# Shaping a minibinder against an Ignicoccus MobB protein

The target is a molybdopterin-guanine dinucleotide biosynthesis protein B (MobB) domain-containing protein from Ignicoccus, possibly just one domain of it.

Target sequence: MKLVIQVVGFRKRGKSTLIEYLLEELKKYGLKAKVVKETKHGLLDVDSGDTKRFTSRGAEEVYLLCKDGIRFQKMGRPSLEELVDSLDGLIIVEGGKSIKRRDWYAVLAVREGWEEKVLWKPLVLDVMRREDSARVKAIELAKRISVLYKALSCPVASFTHQHSANSSSPDA

Starting binder: MSFFAKLAIMLKKLIKGELSEEEKRKALHNFVRYGESPAFKEEVRKKLSKEEREKAKKYFKKVGMEFNV

The predicted pose of the binder on its target:
Amino acid sequence: MKLVIQVVGFRKRGKSTLIEYLLEELKKYGLKAKVVKETKHGLLDVDSGDTKRFTSRGAEEVYLLCKDGIRFQKMGRPSLEELVDSLDGLIIVEGGKSIKRRDWYAVLAVREGWEEKVLWKPLVLDVMRREDSARVKAIELAKRISVLYKALSCPVASFTHQHSANSSSPDA
Amino acid sequence: MSFFAKLAIMLKKLIKGELSEEEKRKALHNFVRYGESPAFKEEVRKKLSKEEREKAKKYFKKVGMEFNV
Repeated sequence: MKLVIQVVGFRKRGKSTLIEYLLEELKKYGLKAKVVKETKHGLLDVDSGDTKRFTSRGAEEVYLLCKDGIRFQKMGRPSLEELVDSLDGLIIVEGGKSIKRRDWYAVLAVREGWEEKVLWKPLVLDVMRREDSARVKAIELAKRISVLYKALSCPVASFTHQHSANSSSPDA
Repeated sequence: MSFFAKLAIMLKKLIKGELSEEEKRKALHNFVRYGESPAFKEEVRKKLSKEEREKAKKYFKKVGMEFNV
């Protein structure tokens, strides 16, 4: 099952803050997201120690197994779309202003009306404006996203068959 | 035809299994967004039979939304 939420907007429009609150609220519904953020300025080589040593000698992936989790580094940069297409579950994308996907639900973070036109997306879940509270928006969006995720997972045809009743009445 | 009238017709199609996956993606988030809107609920009562409304309520309750139509 896959649901992609794309949070887009110009610099300093509150995208990261909205995503932080959204992650907190989604946990209340039992949903864990994978977050994808594109940066053109960060280099993987900022990471240090044995990870840098191994990748400089040709390791494609390095897994650091820690007490509380895994740190993972993968060499080679895919496109943002390729990365997102390789993932499953609930995915939150920060950025990708030029990406126009019919299967991604966009949340536009804007200050001015002209930004909404420039950031146009074929499927818009919501718009966060200057006067909106990111916290309030996140609470509302998490509820809507949780229902949407379950609804996309639940085919209407299988539900309308009432499988328990049919399975208890075997005839030949 | 009003936005909510069109949305109610899309709900009827959902219950009948007549929506493509792309149509579902476009409609489902609106059902969730406007599910408590009196204007939307009025259109649903006009466009869907009692049996269709009961199917819709059962479907959305399973996925976590009360839908009082």

The 69-residue binder docks mainly through two helices. Helix 2 lies across the target's Arg102, Asp103, Tyr105 and the helical stretch from Arg144 to Leu152. Helix 4 covers the target from Lys150 to Phe159, while helix 1 reaches its Val156.

Every structure here is computed, and every effect comes from comparing modelled interfaces rather than from measurement. Mutations always refer to the binder, and each candidate is built on the running best.

## 1. K26E/K62W

Problem: Lys26, in helix 2, sits near the target's positive Arg102. Lys62, in helix 4, rests on the target's Cys154 and Phe159. Is K26E/K62W predicted to bind better or worse than the start?

Solution: Better; this becomes the running best. Glu26 removes the like-charge pairing and grazes the target's Leu123, while Trp62 offers Cys154 and Phe159 a broad ring. The binder's Lys55 also gains a hydrogen bond to the target's Thr160. Either mutation could be responsible.

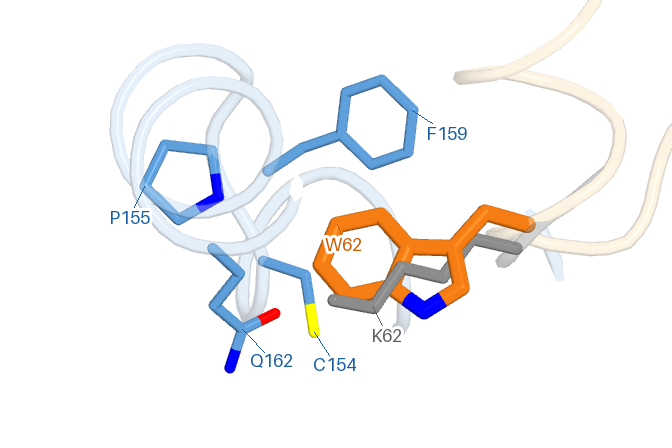
K62W beside the target's Cys154, Pro155, Phe159 and Gln162, with the old side chain gray, the new one orange and target residues blue. Here and below, any dashes link polar atoms that lie close in one sampled model; the text follows the consensus of the predictions, so the two can differ.

## 2. R33Y/K55Y

Problem: Arg33, in helix 2, leans on the target's like-charged Arg144. Lys55, in helix 4, hydrogen-bonds to its Thr160. What affinity change is expected from R33Y/K55Y?

Solution: A large predicted decrease. Tyr33 still meets Arg144, and Tyr55 keeps the hydrogen bond while adding the target's Val156 and Phe159. The binder's Tyr59 loses touch with the target's Pro155, but the contacts hardly explain such a drop.

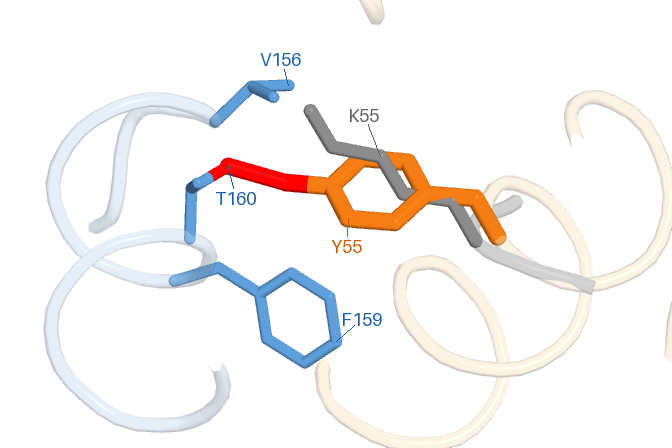
K55Y with the target's Val156, Phe159 and Thr160.

## 3. Y59F

Problem: Tyr59, in helix 4, hydrogen-bonds to the target backbone at Ala151 and Cys154 and lies against Pro155, Val156 and Phe159. Which way does Y59F shift predicted affinity?

Solution: Sharply downward. Phe59 touches the target's Ala151 and Phe159, but without a hydroxyl it makes neither hydrogen bond. Those bonds probably hold the ring in place.

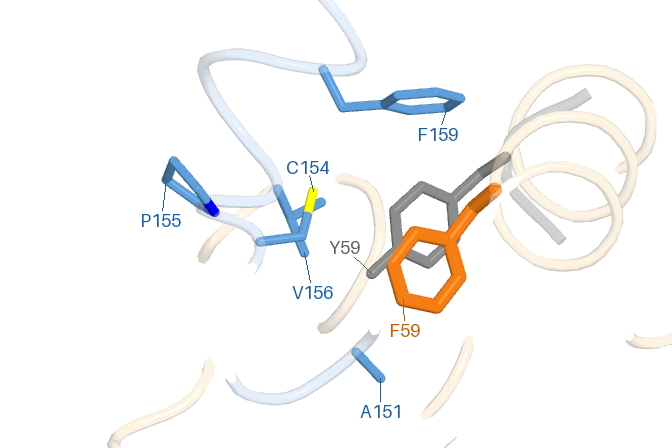
Y59F with the target's Ala151, Cys154, Pro155, Val156 and Phe159.

## 4. L14P

Problem: Leu14, in helix 1, contacts the target's Val156. Should L14P bind better or worse than the running best?

Solution: Far worse in the prediction, which finds no reliable docking arrangement. Proline lacks the backbone hydrogen that a helix needs, so it may distort helix 1.

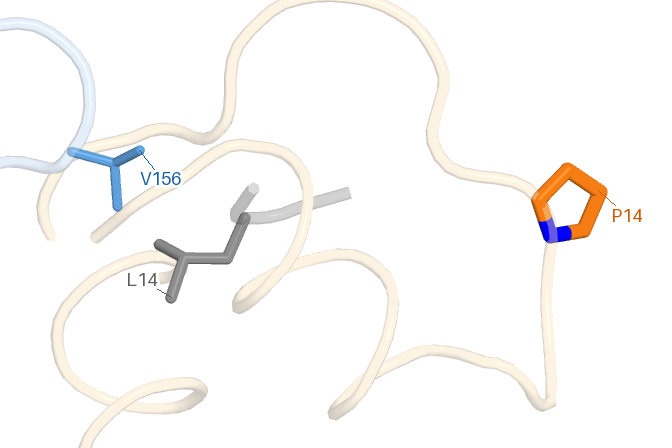
L14P laid onto the earlier design's pose, beside the target's Val156.

## 5. Y59V

Problem: Tyr59 combines ring packing with hydrogen bonds to the target's Ala151 and Cys154. What is the expected affinity change for Y59V?

Solution: A large predicted decrease, with the binder's placement left uncertain. Like phenylalanine, valine has no hydroxyl, and it is probably too short to replace the ring's packing.

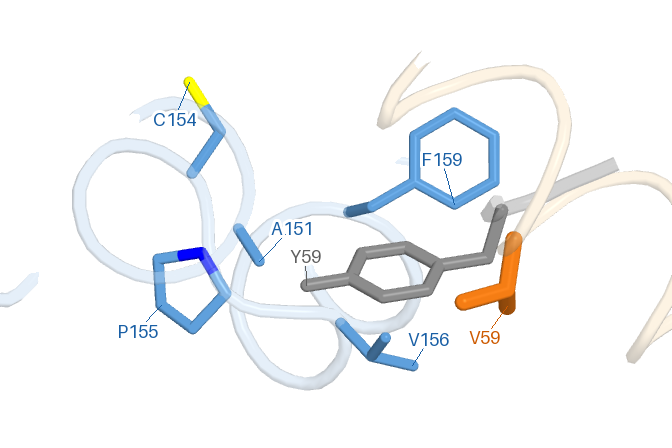
Y59V with the target's Ala151, Cys154, Pro155, Val156 and Phe159.

## 6. V32N

Problem: Val32, in helix 2, nestles against the target's Arg144 and Val147. In which direction does V32N move predicted affinity?

Solution: Steeply downward. Asn32 only brushes the target's Arg144, Val147 and Leu148. A polar amide seems a poor match for this largely nonpolar patch.

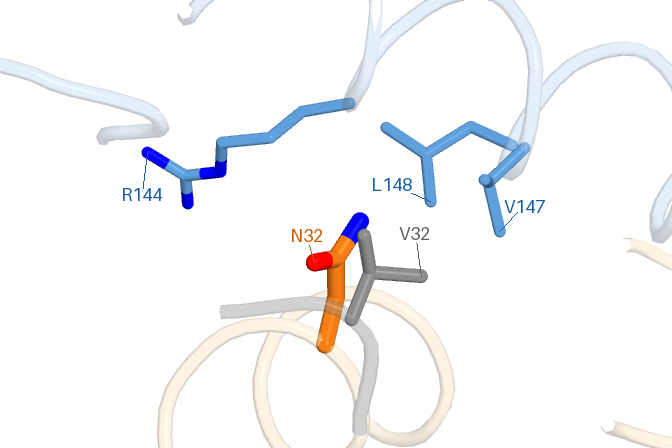
V32N with the target's Arg144, Val147 and Leu148.

## 7. L28D

Problem: Leu28, in helix 2, sits on the target's Ala151 and Leu152. Is L28D predicted to strengthen or weaken binding?

Solution: Modelled binding weakens greatly. Asp28 just skims the target's Leu148 and Ala151, and the binder's Tyr59 loses its hydrogen bond to Ala151. A short, charged side chain likely fills this greasy spot poorly and is costly to remove from water.

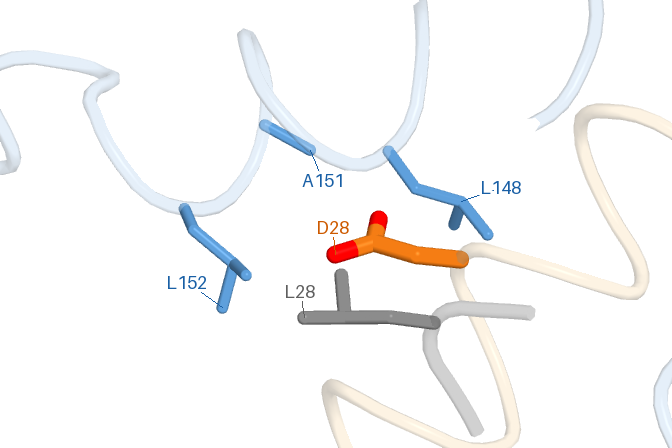
L28D with the target's Leu148, Ala151 and Leu152.

## 8. K58L

Problem: Lys58, in helix 4, lies against the target's Phe159. What affinity change is expected from K58L?

Solution: None to speak of in the model, so the running best keeps lysine. Leu58 meets the same ring, suggesting that lysine's carbon chain already supplies the useful contact.

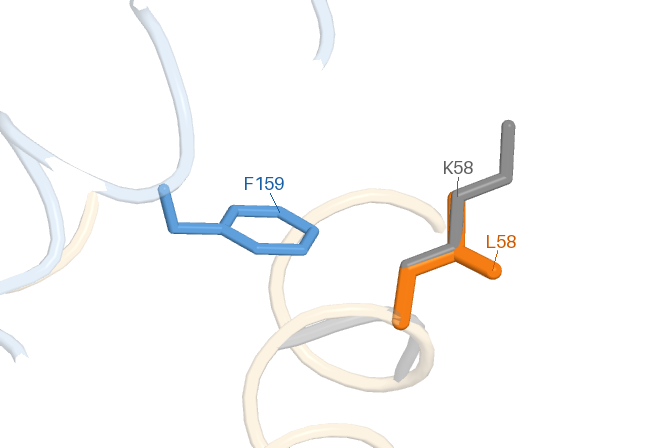
K58L beside the target's Phe159.

## 9. L28F

Problem: Leu28 covers the target's Ala151 and Leu152. Which way does L28F shift predicted affinity?

Solution: Far downward. Phe28 keeps Ala151 but trades Leu152 for the target's Val147. Since aspartate also loses Leu152, the site appears to need leucine's shape as well as its nonpolar character.

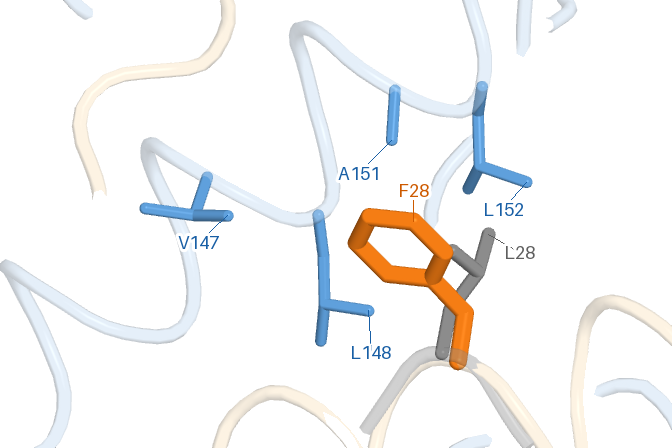
L28F with the target's Val147, Leu148, Ala151 and Leu152.

## 10. R25E

Problem: Arg25, in helix 2, rests on the target's Asp103 and Tyr105, with a backbone hydrogen bond to the latter. Should R25E bind better or worse than the running best?

Solution: Much worse by prediction, and no trustworthy pose emerges. Glutamate is shorter and would bring negative charge toward Asp103, which may undo this part of the interface.

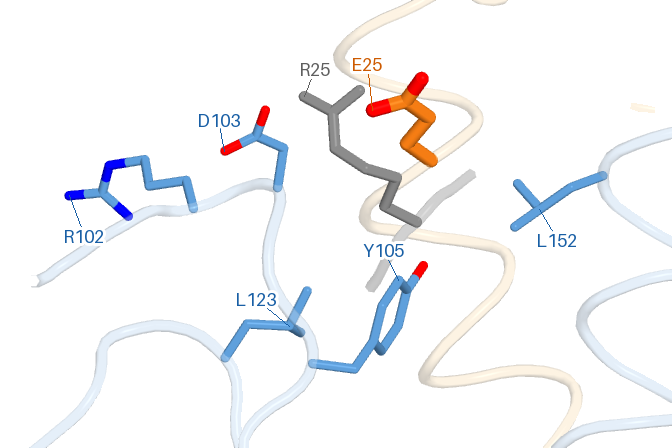
R25E with the target's Arg102, Asp103, Tyr105, Leu123 and Leu152.

## 11. L14P/R25K

Problem: Leu14 touches the target's Val156, and Arg25 its Asp103 and Tyr105. What is the expected affinity change for L14P/R25K?

Solution: A large predicted decrease, again without a dependable pose. L14P does this on its own, so the candidate cannot tell us whether lysine could replace Arg25.

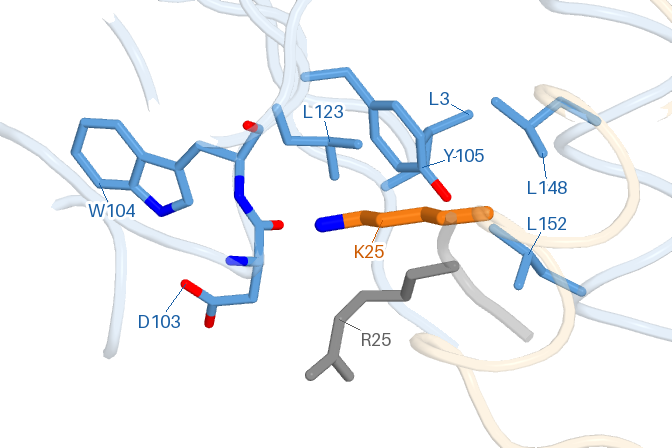
R25K laid onto the earlier design's pose, near target residues including Asp103, Trp104 and Tyr105.

## 12. L14F

Problem: Leu14 links helix 1 to the target's Val156. In which direction does L14F move predicted affinity?

Solution: Upward, and Phe14 joins Glu26 and Trp62 in the running best. Its partner is still Val156. Unlike proline, phenylalanine is compatible with a helix, and its larger surface may cover the valine more fully.

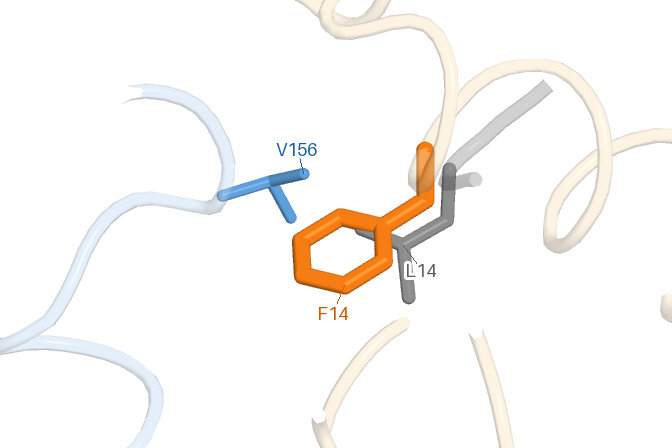
L14F beside the target's Val156.

## 13. R33G/E36K

Problem: Arg33 lies against the target's Arg144, while Glu36, in a binder loop, grazes its Lys143. Is R33G/E36K predicted to bind better or worse?

Solution: Worse; modelled binding drops. Neither new residue keeps a stable target contact, and the binder's Val32 comes away from Arg144 and Val147. Glycine may loosen helix 2, or Lys36 may be repelled by Lys143; the two effects cannot be separated.

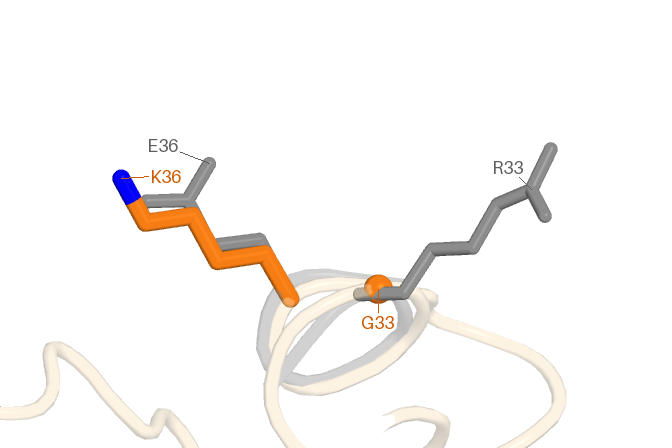
R33G/E36K, with the old binder laid onto the new pose and no target residue close enough to draw.

## 14. I15F/V63M

Problem: Ile15, in helix 1, lightly touches the target's Val156. Val63, in helix 4, sits on its Lys150 and Ala151. What affinity change is expected from I15F/V63M?

Solution: A large predicted decrease. Phe15 settles on Val156, and Met63 meets Val147 and Ala151. However, the binder's Leu28 and Tyr59 lose their respective packing and hydrogen bond with Ala151, and Lys55 releases the target's Thr160. Added bulk at either position may push these neighbours out of place.

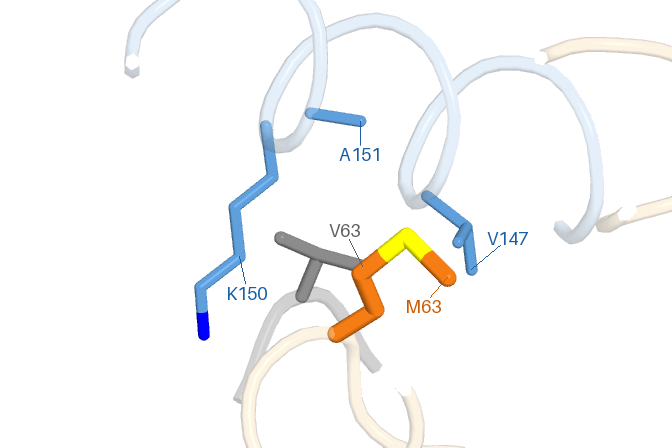
V63M with the target's Val147, Lys150 and Ala151.

## 15. H29A

Problem: His29, in helix 2, contacts the target's Tyr105, Leu125 and Leu148. Which way does H29A shift predicted affinity?

Solution: Upward, so Ala29 is kept, although it touches only Tyr105. The contacts alone do not explain the gain. Alanine may stabilize the helix or spare a polar ring from burial among leucines.

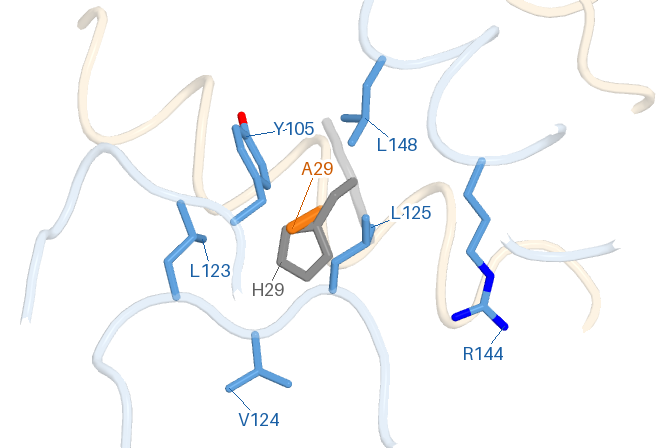
H29A with the target's Tyr105, Leu123, Val124, Leu125, Arg144 and Leu148.

## What the predictions favor

The overall best design carries L14F/K26E/H29A/K62W. It has a confidently modelled interface and is predicted to bind far better than the start.

Final binder: MSFFAKLAIMLKKFIKGELSEEEKREALANFVRYGESPAFKEEVRKKLSKEEREKAKKYFKWVGMEFNV

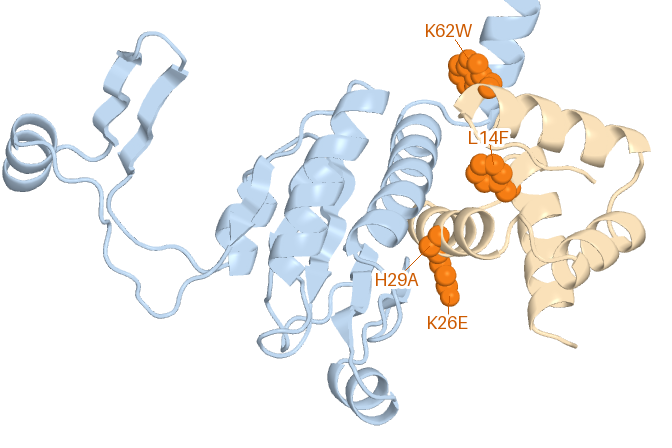
The final complex, with the target pale blue, the binder pale orange and side chains that differ from the start as orange spheres.

On binder helix 4, the predictions favor tyrosine at 59, whose hydroxyl reaches the target backbone at Ala151 and Cys154. Lysine and leucine serve equally at 58, against the target's Phe159. On helix 1, phenylalanine at 14 suits the target's Val156.

On helix 2, they favor arginine at 25 beside the target's Asp103 and Tyr105, leucine at 28 on its Ala151 and Leu152, a small alanine at 29, and nonpolar valine at 32 against its Arg144 and Val147. The binder's Glu26 and Trp62 are supported only as a pair.

The predictions argue against proline at 14, glutamate at 25, charge or an aromatic ring at 28, a polar amide at 32, and losing the hydroxyl at 59. Added bulk calls for caution wherever it might disturb the binder's fit around the target's Ala151.